The target is a bacterial response regulator receiver protein: MKEKTILLVEDSEDDVFFFQRALNRKGAKYPVQVAMDGDEAVNYLSGKGAFSDRTRHPLPDLIFLDIQMPRMNGHEVLRWIREQPELRTIPVVILSTSSQPIDIQRANAAGGNAYLLKTSNSEKFGTILDHTLYFWLEANQRLA

The starting binder is a nanobody, numbered sequentially along its chain: EVQLVESGGGLVQAGGSLRLSCVASGISIGMHLLAWYRQPPGNERDWVATISGGDTAYADSVKGRFTVSRDNAKNTLYLQMNSLEPEDTATYYCWDISVDIWGQGTLVTVSS

Predicted structure:
Amino acid sequence: MKEKTILLVEDSEDDVFFFQRALNRKGAKYPVQVAMDGDEAVNYLSGKGAFSDRTRHPLPDLIFLDIQMPRMNGHEVLRWIREQPELRTIPVVILSTSSQPIDIQRANAAGGNAYLLKTSNSEKFGTILDHTLYFWLEANQRLA
Amino acid sequence: EVQLVESGGGLVQAGGSLRLSCVASGISIGMHLLAWYRQPPGNERDWVATISGGDTAYADSVKGRFTVSRDNAKNTLYLQMNSLEPEDTATYYCWDISVDIWGQGTLVTVSS
């Protein structure tokens, strides 16, 4: 499959559902793989265990990472990604409920590419995601 | 309160240049996904350019003529517009996508 793949790292089933619903409202057509915590994200990106079949679990072209996962700090996952030679150039878009400058600074220091504030408005979030996907997957030449 | 305020619009002759500014207050934009849009009279907003970190993208109609940039020390997004043509006439808006805030817009009129 030559299709570009998104990885969503999000520990809330409701937020995963909301993300997928928002994405579908505007016709975004990229397959979305889901990792429900930081360990699963690392296993997915490392190709370990169930994720070793890269036909079924391709390396993503774009990662959305919830920075506020209770069991594993998203900053730790992001730093780990940036330390992996094969993964360190994959764009990572941070998802967060926080607009606090310190939280944005931490995401930047850990190597995040962009920061998106979560919103409960499905149509607005769909519009934001549509532009974000277009920028990172279609318009931004560094990913090609 | 988070605000974006555009400035630098005005009347310019075809072939001329303008630099638009979008000053953010209440938040640091250093890692934000930021865009310029424009709304020609009687039309919908059209995408112009987007910047995130060191990465940029442009609409085909402005590639090579417009440059998006930012100055983190001044918390300001810029749009340098060169070789302006009458079809560039529009109200230009900045959009901070990361927090979903729009500016009020600045009018650019390009005369022939």

The site spans the target's helix around Ile104 and Asn108, a strand running through Tyr115 and Leu117, a helix bearing His131, Phe135 and Trp136, and the C-terminal tail. The binder's CDR1 lies against the first helix, CDR3 meets the strand, and CDR2 covers Phe135 and Trp136. Every complex here is a model, and every outcome is computed rather than measured. Each mutant is compared with the reference, the best design so far.

Does p.Ser28Asn + p.Ser52Tyr + p.Val99Ile compromise recognition of the target? Yes, predicted recognition suffers badly. Tyr52 adds contacts with target Gly112 and Ala114, but Asn28 finds no steady partner and Ile99 only grazes Leu117. The binder's Asp55 also loses its salt bridge to target Arg142, perhaps because the large tyrosine displaces CDR2.

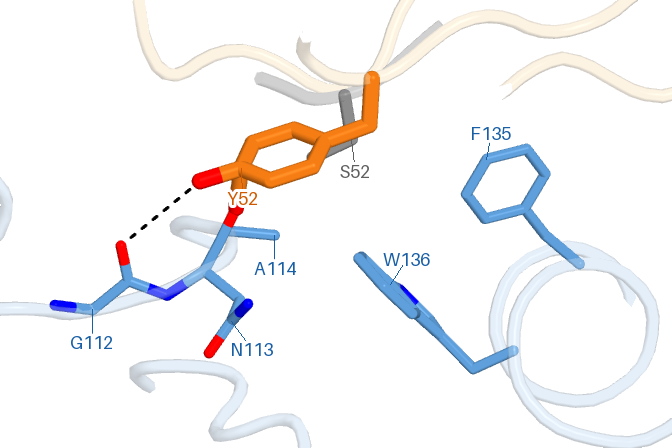
Here p.Ser52Tyr is shown by target Asn113, Phe135 and Trp136, with the old side chain gray, the new one orange and target residues blue. In every panel, a dashed line is a polar contact in that particular model; some don't hold up in repeat predictions, and the text doesn't count them.

Is the binder improved by p.Ser28Tyr + p.Ser52Asn + p.Ser98Arg? It appears not; predicted binding is far worse. The mutant has no reliable pose, so we can only infer why. In the reference, Ser98 hydrogen-bonds to the target backbone at Tyr115 and Leu117, a close approach that may leave no room for arginine.

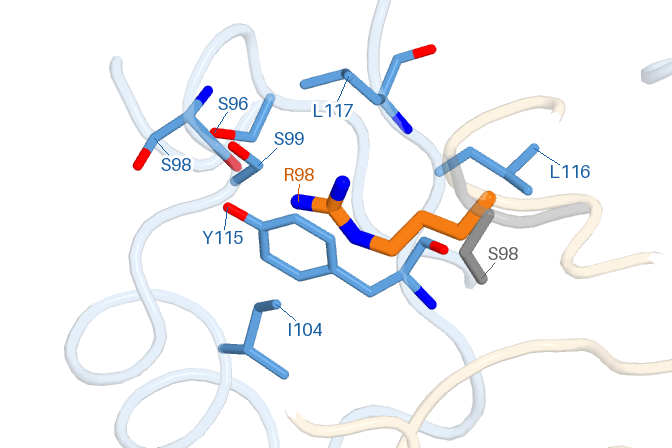
Overlaid on the reference pose, p.Ser98Arg is shown with target Tyr115, Leu116 and Leu117.

What's the verdict on p.His32Tyr + p.Leu33Gln + p.Ala57Val? Unfavorable: much weaker predicted binding. Tyr32 reaches target Ile104 and Tyr115, and Val57 keeps alanine's partners. Gln33 hydrogen-bonds to target Thr132 and Trp136 but gives up leucine's contact with Phe135, and the Arg142 salt bridge disappears. A polar amide may be a poor trade beside these aromatic rings.

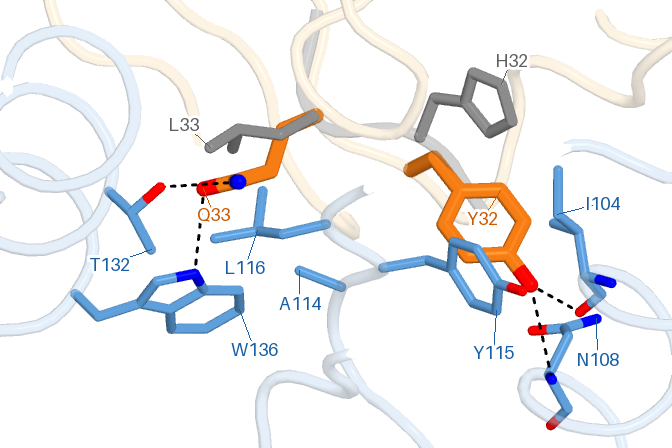
The substitutions p.Leu33Gln + p.His32Tyr appear with target Ile104, Tyr115, Thr132 and Trp136.

Should p.Ile27Ser + p.Ser28Thr + p.His32Phe bind worse than the reference? No, it is predicted to bind about the same. Thr28 gains a hydrogen bond to target Gln105, and Phe32 rests on Ile104, which histidine only brushed. Elsewhere the binder's Asp100 gains a salt bridge to target Lys124 while Asp55 loses its own. The changes may cancel, and we keep the starting design.

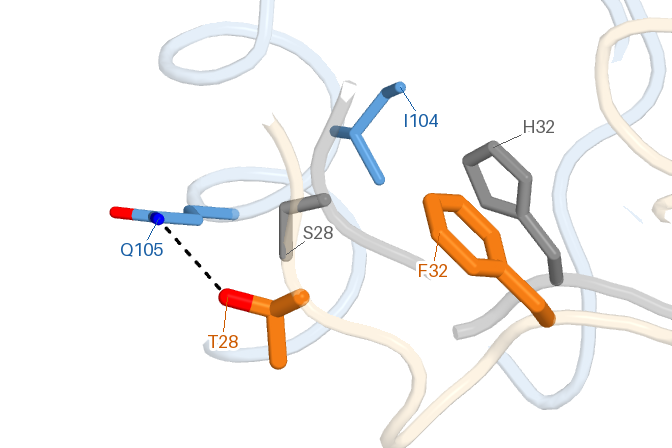
Target Ile104 and Gln105 are drawn beside p.His32Phe + p.Ser28Thr.

Does p.Thr50Val + p.Thr56Val compromise binding? Yes, severely, by prediction, and the complex cannot be modeled with confidence. Valine resembles threonine in shape but lacks its hydroxyl. Since Thr56 hardly meets the target, the likelier cause is losing the hydrogen bond from Thr50 to target His131.

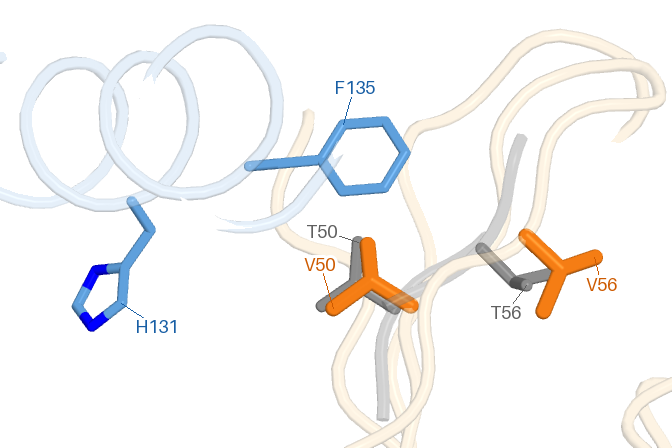
This view shows p.Thr50Val + p.Thr56Val with target His131 and Phe135.

Would p.Met31Asn + p.Ala57Ile + p.Val99Phe make a stronger or a weaker candidate? Weaker, the prediction says. Met31 spreads across target Ile104, Ala107, Ala114 and their neighbors and shares a backbone hydrogen bond with Tyr115, whereas Asn31 holds only Asn108. Ile57 and Phe99 both extend their contacts, apparently without making up for that vacated nonpolar patch.

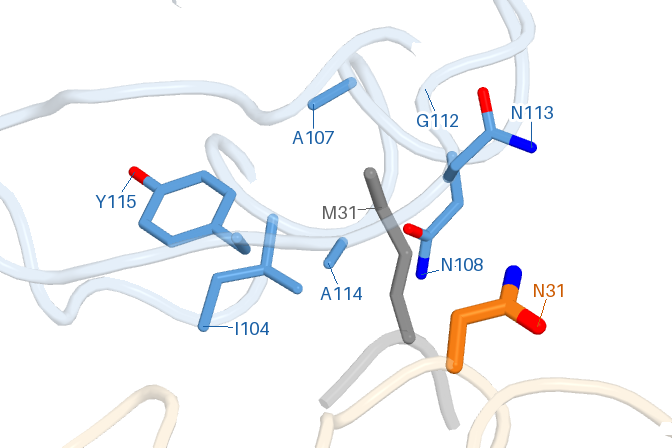
Around p.Met31Asn are target Ile104, Ala107, Asn108, Ala114 and Tyr115.

Does p.Ser52Ala + p.Asp55Arg compromise recognition? No, predicted recognition improves. Ala52 stays against target Phe135 and Trp136, though serine's hydrogen bond to Asn113 goes. Arg55 gives up the Arg142 salt bridge and lies along Gln141 and Leu143. New backbone hydrogen bonds join binder Gly53 to target Asn113, Gly54 to Ala144, and Thr56 to Arg142. This pairing with the tail plausibly outweighs the lost charge pair, and both substitutions enter the reference.

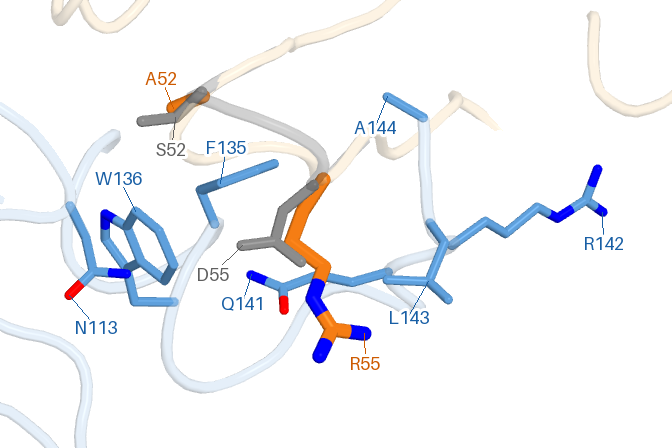
The pair p.Asp55Arg + p.Ser52Ala is drawn with target Phe135, Trp136 and Gln141 through Ala144.

Is the binder improved by p.Gly53Ser + p.Ile97Val + p.Val99Thr? It appears so; predicted binding strengthens. Ser53 keeps the backbone bond to target Asn113 and now nestles against that residue. Val97 still meets Ile128 and His131, and Thr99 still meets Leu117. Such similar contacts hardly explain the gain, but all three substitutions carry forward.

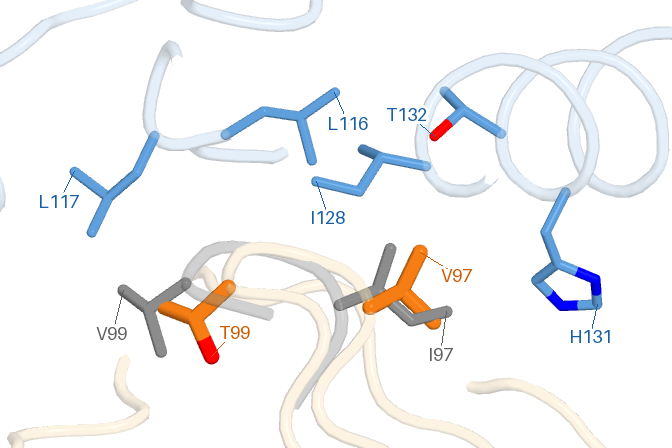
Target Leu117, Ile128 and His131 accompany p.Ile97Val + p.Val99Thr.

What's the verdict on p.Ser53Thr + p.Arg55Thr + p.Asp100Ile? Unfavorable: predicted binding falls sharply. Thr53 behaves like serine, and Ile100 adds target Thr119 and Lys124. Thr55, however, retains only Phe135, and the neighboring backbone bonds to target Arg142 and Ala144 vanish. Arginine's long side chain may be what holds the tail in place.

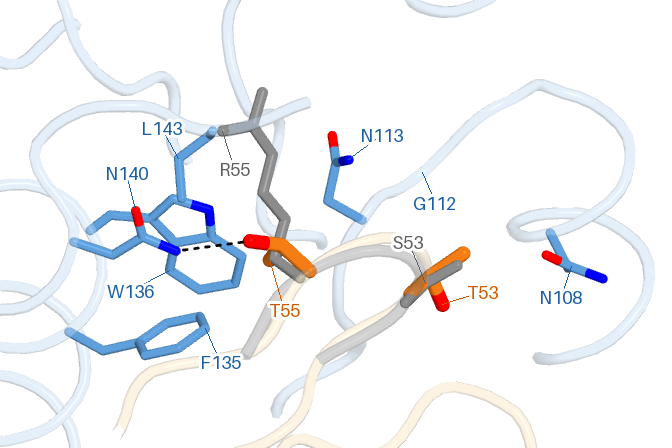
Here p.Arg55Thr + p.Ser53Thr appear with target Asn113, Phe135, Trp136 and Leu143.

Should we expect p.Met31Phe + p.Ala52Asn + p.Asp100Trp to bind worse than the reference? Yes, far worse. Phe31 covers methionine's patch but lacks its backbone bond to target Tyr115. Asn52 bonds to the Asn113 backbone while Ser53 stops doing so, and Arg55 leaves Phe135 and Leu143. Trp100 touches more of the target than aspartate, yet the added bulk seems to unsettle the fit.

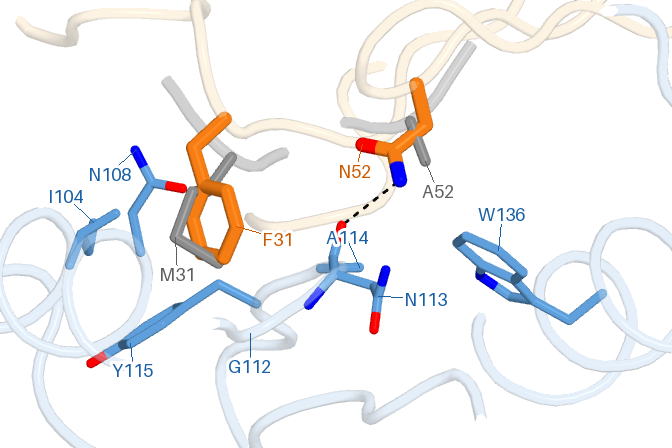
The substitutions p.Met31Phe + p.Ala52Asn are shown with target Ile104, Asn113, Tyr115 and Trp136.

Does p.Ala52Leu + p.Arg55Tyr + p.Val97Trp compromise binding? Yes, heavily, according to the prediction, and no dependable pose emerges. Ala52 already touches target Phe135 and Trp136, as Val97 does Ile128 and His131, so enlarging either could cause crowding. Tyrosine may also fail to reproduce arginine's hold on the tail.

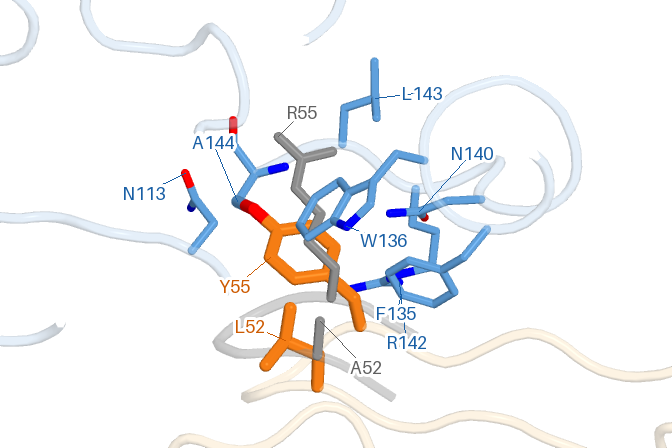
This view places p.Arg55Tyr + p.Ala52Leu among target Phe135, Trp136, Arg142 and Leu143.

Would p.Arg55Gln + p.Thr56Asp + p.Ala57Pro be a stronger or a weaker candidate? Much weaker, by prediction, with its placement uncertain. All three fall in the CDR2 stretch that meets target Phe135 and the tail. Glutamine shortens the reach of position 55, and proline could distort the backbone beside the bond to Arg142.

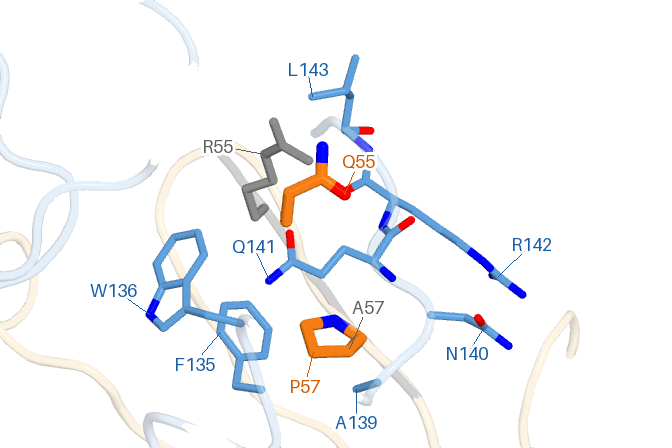
Laid onto the reference pose, p.Arg55Gln + p.Ala57Pro appear with target Phe135, Ala139 and Arg142.

Does p.Arg55Gln + p.Trp95Arg + p.Ser98Asn compromise recognition? Yes, the predicted loss is large. Gln55 touches only target Trp136, and the backbone bonds to the tail are gone, as with threonine there. Arg95 hydrogen-bonds to His131 but loses tryptophan's packing against it and Thr127, while Asn98 drops the backbone bond to Leu117. Any of these could contribute.

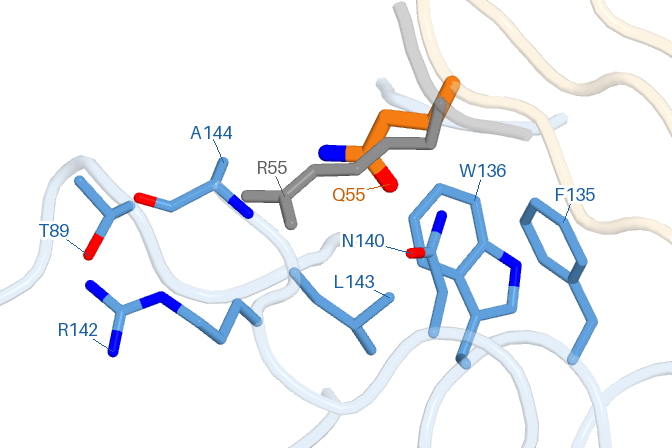
Target Phe135, Trp136, Arg142 and Leu143 are drawn around p.Arg55Gln.

Is the binder improved by p.Leu33Tyr + p.Thr50Asp + p.Val97Ala? It appears not; predicted binding is far poorer, with no trustworthy pose. Tyrosine may crowd target Thr132 and Phe135, aspartate would put a charge beside the Phe135 ring, and alanine offers Ile128 less surface than valine. We cannot separate these possibilities.

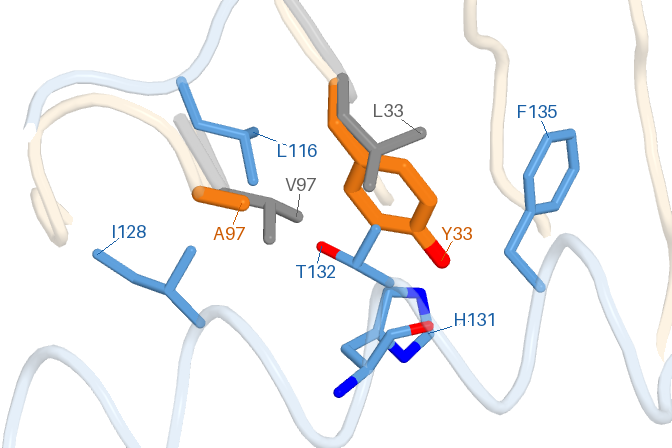
On the reference pose, p.Leu33Tyr + p.Val97Ala are shown with target Ile128, His131, Thr132 and Phe135.

What's the verdict on p.Gly30Phe + p.Thr56Glu? Indifferent: no real change in predicted binding. Phe30 reaches target Ile104 and Asn108, where glycine had no steady contact. Glu56 preserves the bond to Arg142, which needs only its backbone, and touches Ala144. Ser53 loses its backbone bond to target Asn113, possibly offsetting the gains, and the reference stands.

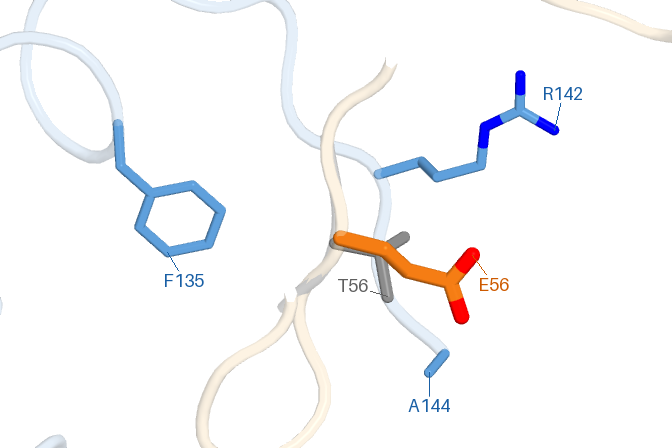
Here p.Thr56Glu is drawn with target Phe135, Arg142 and Ala144.

Should p.Ser28Thr + p.Gly30Leu + p.Leu33Met bind worse than the reference? No, it is predicted to bind better. Thr28 meets target Pro101 and Leu30 covers Ile104, Gln105 and Asn108, where neither position had a steady partner. Met33 keeps Thr132 and Phe135 and adds Ala114 and Trp136, suggesting that a flexible nonpolar chain suits this recess. Ser53 swaps its backbone bond with target Asn113 for another hydrogen bond to that residue and touches Trp136. All three substitutions are kept.

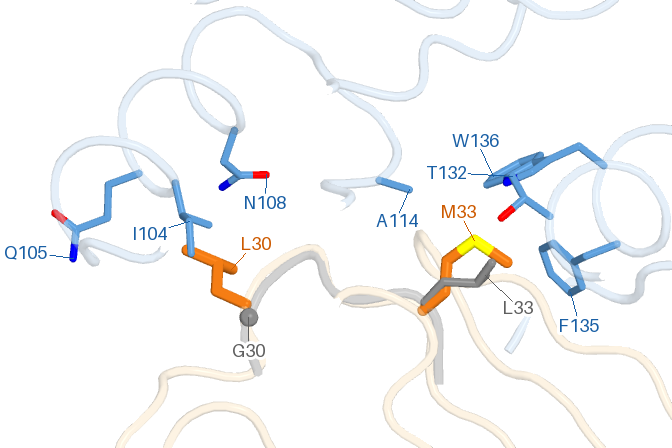
The pair p.Leu33Met + p.Gly30Leu appears with target Ile104, Asn108, Ala114, Phe135 and Trp136.

The best design overall therefore carries p.Ser28Thr + p.Gly30Leu + p.Leu33Met + p.Ser52Ala + p.Gly53Ser + p.Asp55Arg + p.Ile97Val + p.Val99Thr. It is predicted to bind far better than the starting design, with a confidently modeled interface.

Its sequence is: EVQLVESGGGLVQAGGSLRLSCVASGITILMHMLAWYRQPPGNERDWVATIASGRTAYADSVKGRFTVSRDNAKNTLYLQMNSLEPEDTATYYCWDVSTDIWGQGTLVTVSS

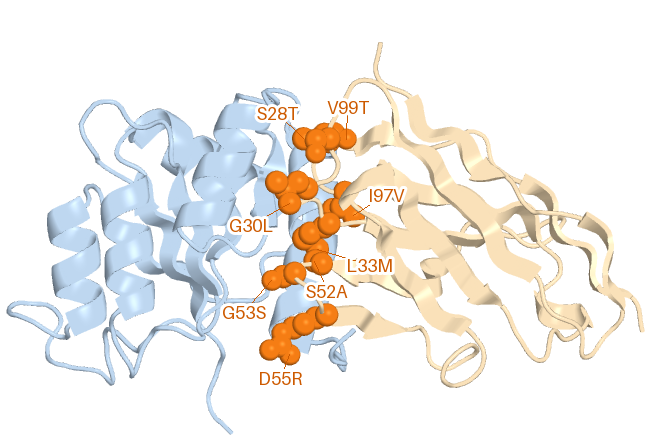
The whole final complex shows the target in pale blue, the binder in pale orange and side chains that differ from the start as orange spheres.

What, then, does this target want? Because substitutions always came in groups, each preference is an inference. The predictions favor flexible nonpolar side chains in CDR1: Leu30 and Met31 over the target's Ile104 region, and Met33 against Phe135 and Trp136. In CDR2 they favor Thr50 bonding to target His131, a small residue at 52, Ser53 beside Asn113, and a long Arg55 along the tail, with the neighboring backbone free to pair with Arg142 and Ala144. Around target His131 and Ile128 they favor the binder's Trp47, Trp95 and a medium-sized Val97, while a small Ser98 bonds to the strand.

The predictions argue against anything larger than serine at binder positions 52 and 98, polar amides or aromatic rings at 31 and 33, and giving up Thr50 or Arg55. Nor do they favor extra contacts, as with hydrophobic residues at 100, in designs that sacrifice backbone hydrogen bonds to the target.